# Design review: a nanobody against a DUF1844 domain-containing protein from Planctomycetota

Target, DUF1844 domain-containing protein: MPATIQAPLDMVESIAAMRLPPKADGYLQNLMDRNNEGDLTEQEREELEALVEISETIALLRSQALDLLGRRP

Starting nanobody: QVQLQESGGGLVQAGGSLRLSCAASGRTSSLIAMGWFRQAPGKEREFVAAILLRAGRTNYADSVKGRFTISRDNAKNTVYLQMNSLKPEDTAVYYCAAAKGPGPGGDADYWGQGTQVTVSS

Predicted complex (target, then binder):
């Protein structure tokens, strides 16, 4: 049986609402749009990789929190 | 290894709609992004749309913005391309692409065999 802990409901709801900060979100979108045209420098490709990894991690955490709240992810 | 299988192509009149599907199978847990490219006769293959599989963030070529929508069904490892307001210029072979990196627009790792879309005037 996996170990569990109690957590405040508002903490789980905060995780379910988590998003990239607006400036990071906008930069990620700019990089993705320019990536489809092959218009990124090597440094920008590395930044894109990092921001995508962060974005995907946040999405995973949000999905897990929504599951705990009984909402479909 | 990942295999991609497109479906949903066909013949449609201008102004009409089609929905393409791309099912991924194999070692799909490593995939981060999926998307669509297209190639018309005598032209270079061009990017159409991409989606991040967990975050759901999308991006589109300018020529299809507002007309095409990419979406995903995580449970089925499938992405869709809803194509509305189709034009003869959209006629092409549409290829599904998948990447273990930031998006298929730059570096696709896997490709499907393609599905023909023909838009008649």
């Amino acid at each position: 049986m996996p170990a569990t802990i109690q957590a405040p409901l508002d903490m789980v709801e905060s995780i379910a609402a988590m998003r990239l900060p607006p400036k990071a979100d906008g930069y990620l979108q700019n990089l993705m749009d320019r990536n489809n045209e092959g218009d990124l420098t090597e440094q920008e490709r590395e930044e894109l990789e990092a921001l995508v990894e962060i974005s995907e991690t946040i999405a995973l955490l949000r999905s897990q929190a929504l599951d705990l709240l009984g909402r479909r992810p | 290894q990942v295999q991609l299988q497109e479906s949903g192509g066909g013949l449609v009149q201008a102004g009409g709609s089609l929905r393409l599907s791309c099912a991924a199978s194999g070692r799909t847990s490593s995939l981060i992004a999926m998307g669509w490219f297209r190639q018309a006769p005598g032209k270079e293959r061009e990017f159409v749309a991409a989606i991040l599989l967990r975050a759901g963030r999308t991006n589109y070529a300018d020529s299809v913005k507002g007309r095409f929508t990419i979406s995903r069904d995580n449970a089925k490892n499938t992405v869709y391309l809803q194509m509305n307001s189709l034009k003869p210029e959209d006629t092409a072979v549409y290829y599904c692409a998948a990447a273990k990196g930031p998006g298929p627009g730059g570096d696709a790792d896997y490709w499907g065999q393609g599905t023909q879309v023909t838009v008649s005037s």

All structures and binding effects described here are computed predictions; none has been measured. Numbering is sequential along each chain.

## A99S, G103L, P104L

This mutant carries three CDR3 replacements, A99S, G103L and P104L, and is predicted to be beneficial. In the starting design, G103 only grazes the target's N35, while A99 and P104 have no steady contact. Now the backbone of L103 hydrogen-bonds to N35, and L104 lightly touches the target's N35, L48 and E49. S99 still contacts nothing. The leucines probably help by offering more nonpolar surface than glycine and proline, but the three edits are not separated. All three are carried forward.

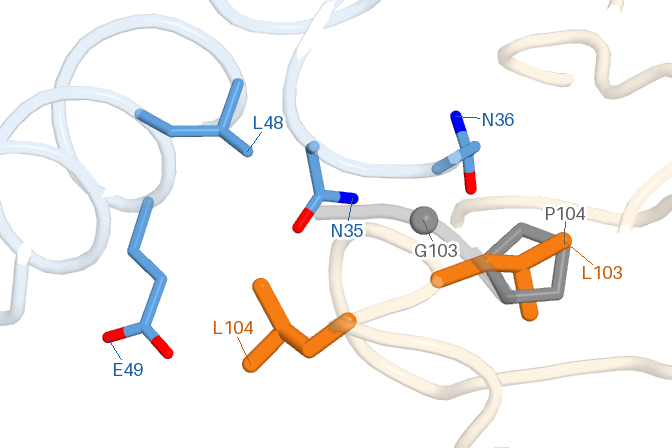
G103L and P104L near the target's N35, N36, L48 and E49, with the old side chains in gray, the new ones in orange and the target's residues in blue; the old binder is laid onto the new pose. Only one of the repeated predictions is pictured each time, with dashes for its possible hydrogen bonds; the text follows the consensus of the predictions, so the two can differ.

## L52F, R54H, L104I

Replacing L52 and R54 in CDR2 with phenylalanine and histidine, and L104 in CDR3 with isoleucine, is predicted to be strongly deleterious. The edited positions look healthy: F52 still packs against the target's M32 and V52, H54 keeps its backbone hydrogen bond to E56, and I104 gains packing on N35 and R45. The losses lie elsewhere, as T58 and L103 give up their backbone hydrogen bonds to the target's Q29 and N35. Small shifts in the loops may be the cause. The best design so far is unchanged.

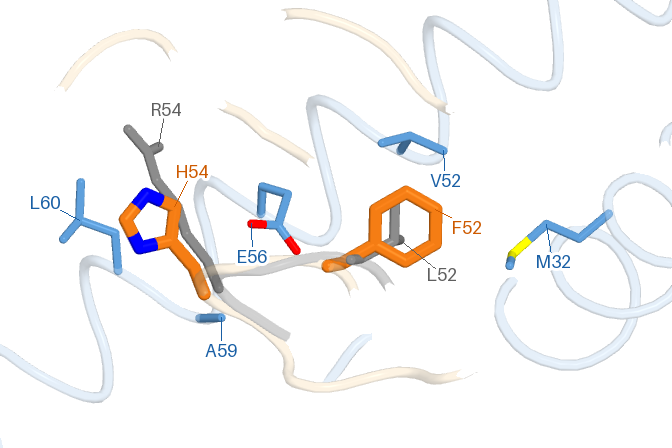
L52F and R54H beside the target's M32, V52, E56, A59 and L60.

## L52H, N59A, L103M

With L52H and N59A in CDR2 and L103M in CDR3, the mutant is predicted to be strongly deleterious, and the model no longer places it reliably on the target. In the best design so far, L52 packs on the target's M32 and V52, while the side chain of N59 hydrogen-bonds to the backbone of M32. Histidine is more polar than leucine, and alanine cannot make N59's side-chain bond, so both changes plausibly cost something. None of the three is kept.

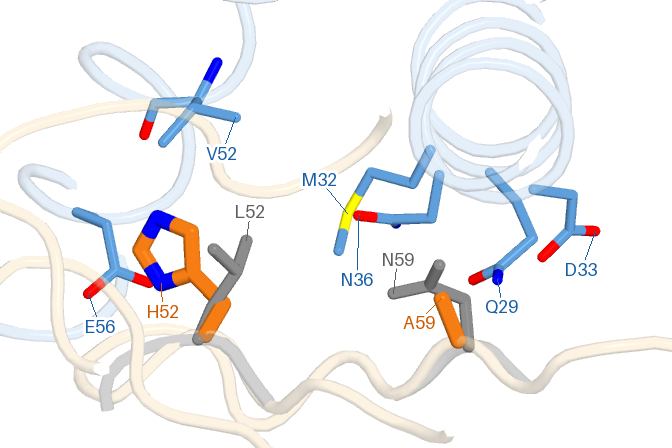
L52H and N59A near the target's Q29, M32, D33, N36, V52 and E56, with the mutant laid onto the earlier design's pose.

## R54Y, A55T, R57H

Three neighbors in CDR2 change together here: R54Y, A55T and R57H. The combination is predicted to be strongly deleterious, again without a trustworthy placement. Before the change, R54 and A55 make backbone hydrogen bonds to the target's E56, and R57 forms a salt bridge with D25 while lying against L28, Q29 and M32. Histidine is shorter than arginine and mostly uncharged at neutral pH, so a weakened link to D25 is a likely part of the problem. The best design so far stands.

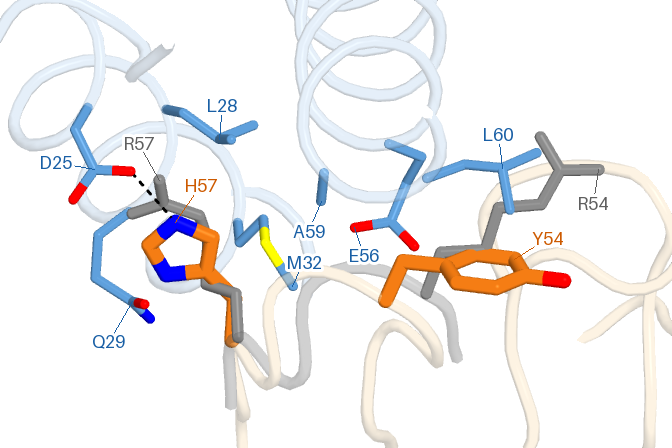
R54Y and R57H beside the target's D25, L28, Q29, M32, E56, A59 and L60.

## I32F, A55S, L104V

The replacements I32F in CDR1, A55S in CDR2 and L104V in CDR3 are together predicted to be strongly deleterious. F32 leaves the target's E56 and rests on E53 instead. S55 retains the backbone hydrogen bond to E56 and adds another, and V104 packs on N35 and R45. On paper little is lost, so these contacts do not explain the size of the drop. The mutant is set aside.

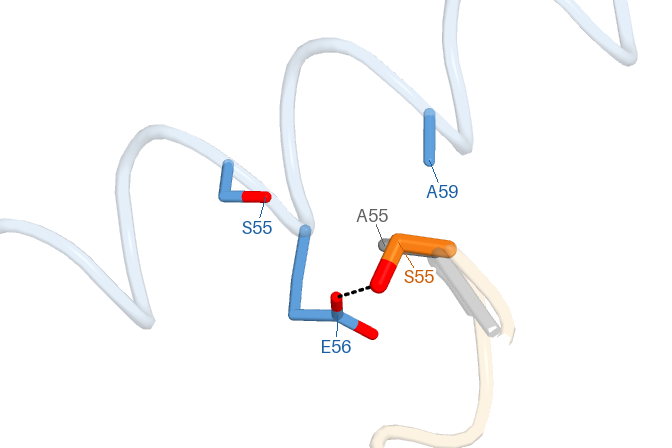
A55S beside the target's S55, E56 and A59.

## N59T, L104D

This mutant pairs N59T in CDR2 with L104D in CDR3, and is predicted to be beneficial. N59's bond to the backbone of the target's M32 disappears, but T59 still packs on M32 and gains hydrogen bonds to D33 and N36. D104 keeps only a faint touch on N35, losing the light contacts with L48 and E49. The gain may come from threonine, which combines a hydroxyl with a small nonpolar group, though no mutant isolates it. Both replacements join the best design so far.

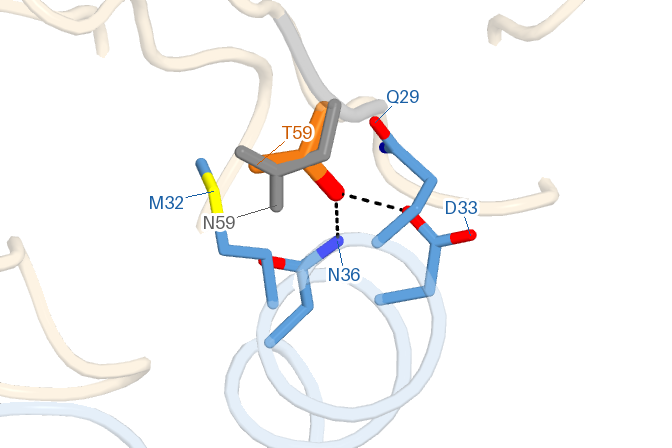
N59T near the target's Q29, M32, D33 and N36.

## T58R, P102Y

T58R in CDR2 and P102Y in CDR3 are predicted to be strongly deleterious as a pair, and no dependable pose emerges. T58 normally makes a backbone hydrogen bond to the target's Q29, and P102 sits against L48, E49 and V52. Tyrosine is much larger than proline and may not fit in the same space. Neither replacement is carried forward.

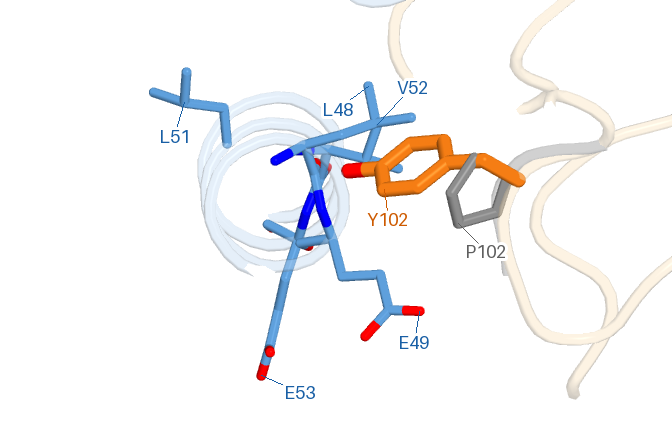
P102Y near the target's L48, E49, L51, V52 and E53, with the mutant laid onto the earlier design's pose.

## T58P, P102D

The same two positions now receive proline and aspartate, T58P and P102D. This too is predicted to be strongly deleterious, with the binder's placement uncertain. At 102, a negative charge replaces a compact nonpolar ring beside the target's L48 and V52, and close to the acidic E49, which is an unfavorable setting for aspartate. How much T58P adds is unclear. The best design so far remains as it was.

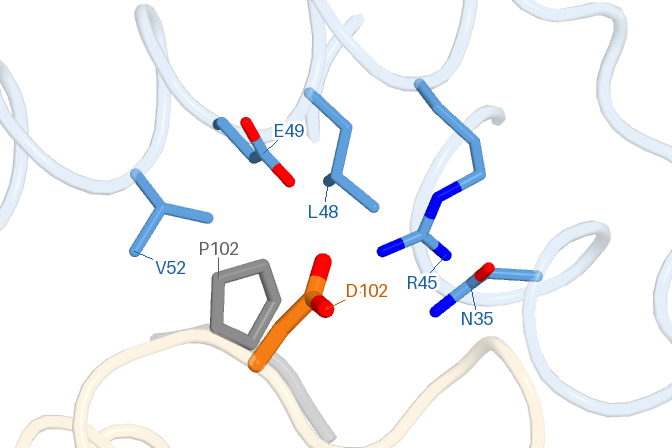
P102D near the target's N35, R45, L48, E49 and V52, with the mutant laid onto the earlier design's pose.

## A55S, D104L, G105P

A55S in CDR2 is combined with D104L and G105P in CDR3, and the result is predicted to be strongly deleterious. The model finds no firm placement, so there are no new contacts to weigh. In the best design so far, A55 makes its backbone hydrogen bond to the target's E56, D104 barely reaches N35, and G105 bonds to N35 backbone to backbone. Which edit does the damage cannot be read from this mutant alone, and all three are dropped.

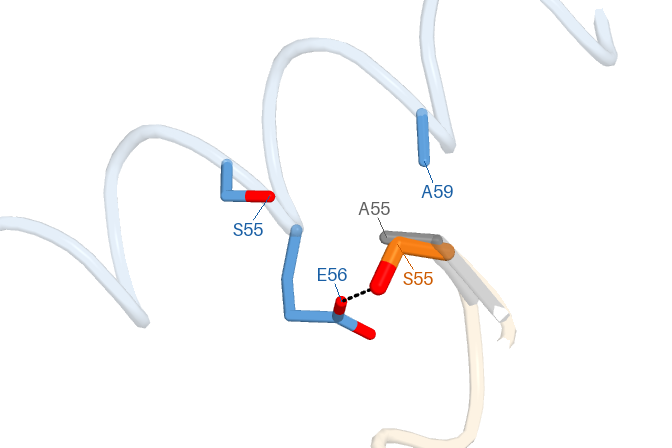
A55S beside the target's S55, E56 and A59.

## L52E, T58N, G105S

Here L52E and T58N alter CDR2 while G105S alters CDR3. The mutant is predicted to be strongly deleterious and its pose is unreliable. L52 normally packs on the target's M32 and V52; a charged glutamate is poorly suited to those nonpolar neighbors, which probably contributes. T58 and G105 supply backbone hydrogen bonds to Q29 and N35, and their share of the loss is unknown. Nothing is kept.

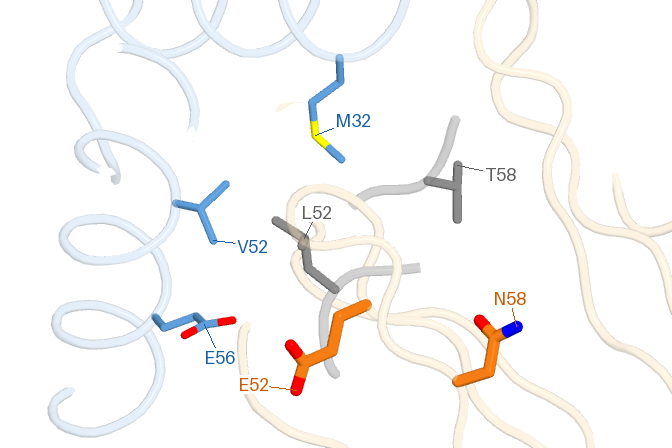
L52E and T58N near the target's M32, V52 and E56.

## I32M, L52I, T58E

I32M in CDR1 with L52I and T58E in CDR2 is predicted to be strongly deleterious. The binder's M32 moves from the target's E56 to E53. I52 still packs on the target's M32 and V52 and also reaches E56, and E58 preserves the backbone hydrogen bond to Q29. The whole pose shifts, yet the listed contacts do not show why the prediction falls so far. The best design so far holds.

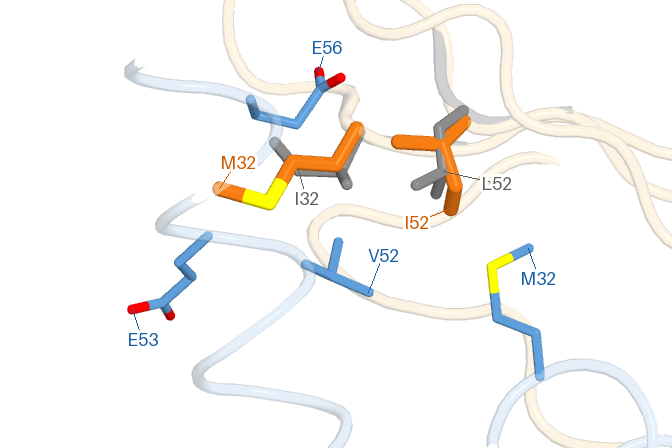
I32M and L52I beside the target's M32, V52, E53 and E56.

## R54S, R57G, G105P

Two CDR2 arginines are replaced, R54S and R57G, alongside G105P in CDR3. The mutant is predicted to be strongly deleterious, and its placement is not credible enough to interpret. R54 packs on the target's E56 and L60, and R57 pairs with D25. Removing two positive charges that sit near acidic residues is a plausible reason, although G105P changes at the same time. The edits are discarded.

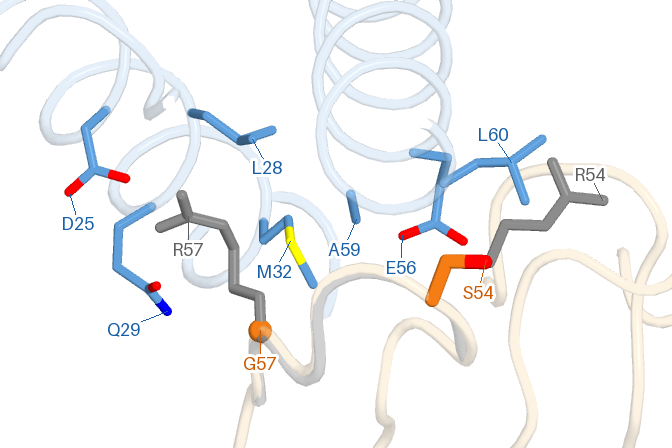
R54S and R57G near the target's D25, L28, Q29, M32, E56, A59 and L60, with the mutant laid onto the earlier design's pose.

## A33S, D104L, G105P

A33S in CDR1 joins D104L and G105P in CDR3, and this mutant is predicted to be beneficial. L104 now packs on the target's R45, and P105 exchanges G105's backbone bond for packing on N35 and G38. S33 has no steady contact. The extra nonpolar surface in CDR3 may help, despite the binder's D62 now lying near the like-charged E37. The earlier A55S mutant shares D104L and G105P, so either A55S harms or A33S helps; the comparison cannot say which. All three replacements are carried forward.

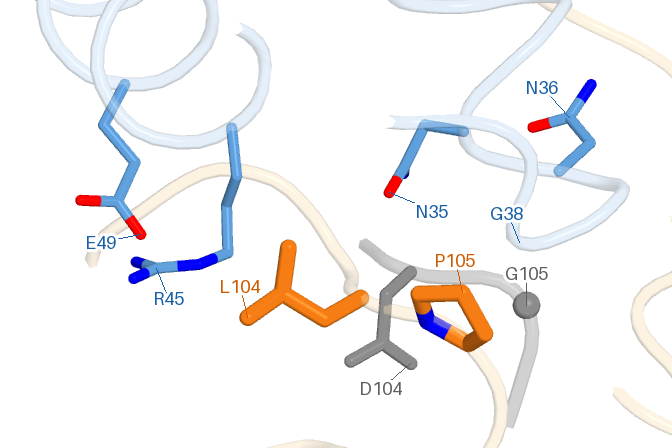
D104L and G105P near the target's N35, N36, G38, R45 and E49.

## R57S, T59F, L104A

R57S and T59F in CDR2, with L104A in CDR3, are predicted to be strongly deleterious. S57 has no steady contact, so the salt bridge with the target's D25 is gone. F59 packs on Q29 and M32 but loses the hydrogen bonds to D33 and N36, and A104 merely grazes N35. The pose shifts, and I32, L52 and Y60 also lose contacts. Loss of the charge pairing is a likely contributor. The best design so far is retained.

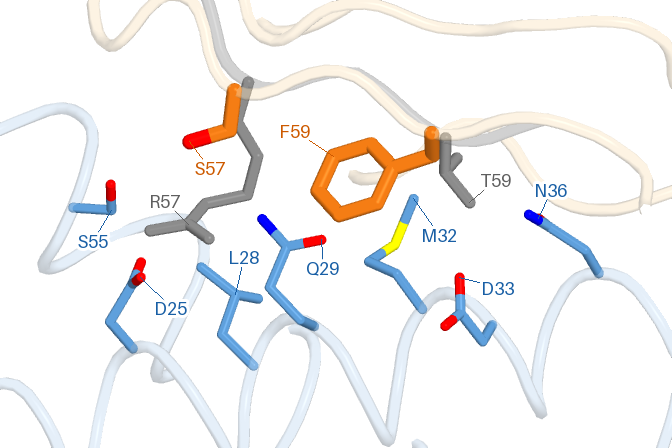
R57S and T59F beside the target's D25, L28, Q29, M32, D33, N36 and S55.

## T59N, D107E

T59N restores the starting residue in CDR2, and D107E lengthens an acidic side chain in CDR3. Together they are predicted to be strongly deleterious. N59 recovers its bond to the backbone of the target's M32 and keeps one to N36, but loses the one to D33. Residue 107 has no steady contact before or after, while P105 comes away from G38. These modest changes do not account for so large a drop. Neither edit is adopted.

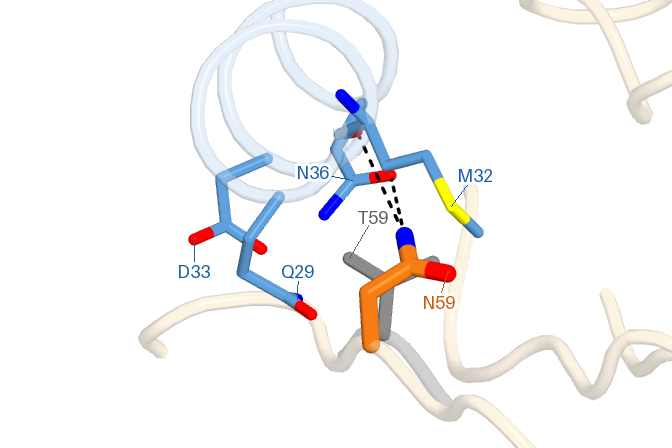
T59N near the target's Q29, M32, D33 and N36.

## A55I, R57Y

Both replacements, A55I and R57Y, fall in CDR2, and the pair is predicted to be strongly deleterious, with no pose to rely on. A55 makes a backbone hydrogen bond to the target's E56, and R57 pairs with D25. Tyrosine has no positive charge to offer D25, which probably matters; the bulkier isoleucine may also interfere. The best design so far is untouched.

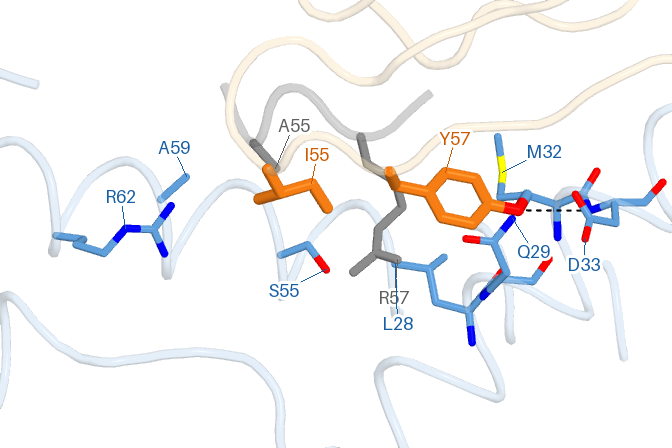
A55I and R57Y near the target's L28, Q29, M32, D33, S55, A59 and R62.

## R54S, R57L, P105L

R54S and R57L in CDR2 accompany P105L in CDR3, a set predicted to be strongly deleterious. S54 keeps its backbone hydrogen bond to the target's E56 and adds another, but no longer reaches L60. L57 still packs on L28, Q29 and M32, yet loses the salt bridge with D25 and the hydrogen bond to Q29. This suggests that packing alone does not replace arginine's charge at 57, though L105's weaker hold on N35 and G38 may add to the loss. None is kept.

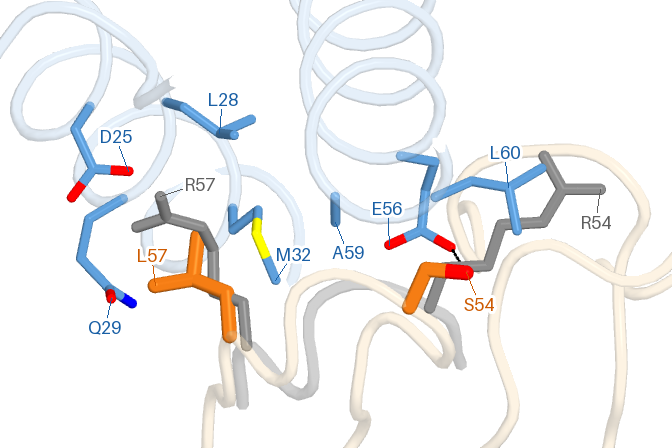
R54S and R57L beside the target's D25, L28, Q29, M32, E56, A59 and L60.

## L53Q, T58V, P105A

L53Q and T58V in CDR2, plus P105A in CDR3, are predicted to be strongly deleterious. Q53 lightly touches the target's E49 instead of E56, V58 loses the backbone hydrogen bond to Q29, and A105 moves from N35 and G38 to S55 and E56. The binder settles in a different pose, so the contacts cannot be compared one for one, and the cause stays open. The replacements are not carried forward.

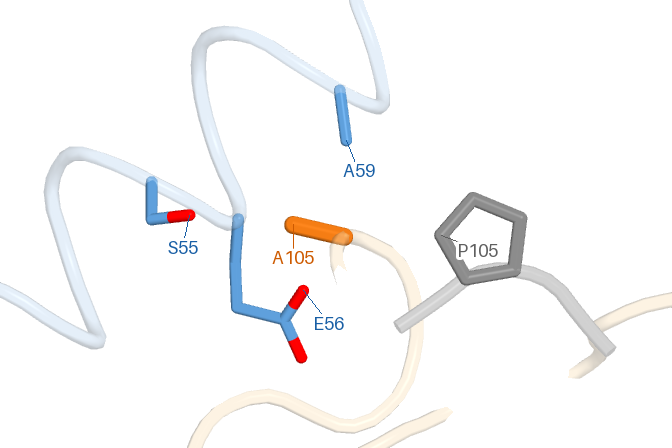
P105A near the target's S55, E56 and A59, with the old binder laid onto the new pose.

## The best design overall

The best design overall is the mutant that added A33S, D104L and G105P. Relative to the starting nanobody it carries A33S, N59T, A99S, G103L, P104L and G105P, and it is predicted to be strongly beneficial.

Final nanobody: QVQLQESGGGLVQAGGSLRLSCAASGRTSSLISMGWFRQAPGKEREFVAAILLRAGRTTYADSVKGRFTISRDNAKNTVYLQMNSLKPEDTAVYYCAASKGPLLPGDADYWGQGTQVTVSS

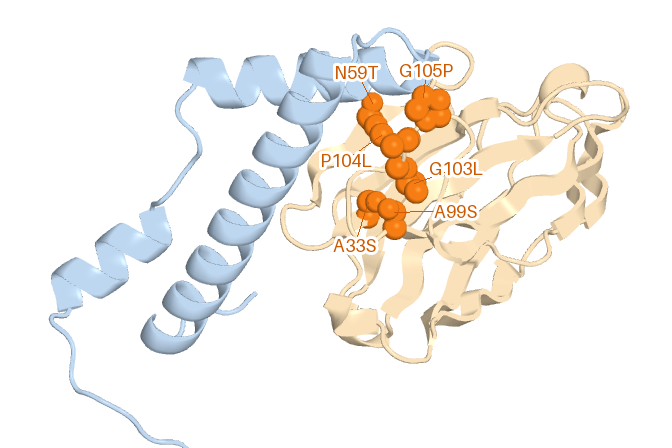
The whole final complex, with the target in pale blue, the binder in pale orange and the side chains that differ from the start as orange spheres.

## What this target wants from a binder

The predictions favor a CDR2 that holds the target's helices with both charge and nonpolar contact. Position 57 is the clearest case: arginine pairs with the target's D25 and packs on L28, Q29 and M32, and every mutant with histidine, glycine, serine, tyrosine or leucine there falls sharply. Arginine at 54 and alanine at 55, both bonded through the backbone to E56, are also best left alone, as is threonine at 58, bonded to Q29. Other edits always accompany these changes, so the share of each is uncertain.

Position 52 favors leucine against M32 and V52; polar or charged residues look unsuited, and even phenylalanine and isoleucine appear only in failing combinations. At 59, threonine is favored over asparagine, alanine and phenylalanine, with a small side chain that can hydrogen-bond to D33 and N36.

In CDR3, compact, nonpolar proline at 102 suits L48 and V52, and tyrosine and aspartate are best avoided. Leucine at 103 and 104 and proline at 105 belong to the best design, but the preference at 104 and 105 depends on the surrounding edits: aspartate at 104 also appears in a beneficial mutant, and proline at 105 in two deleterious ones. Changes there are best judged together with the rest of the loop.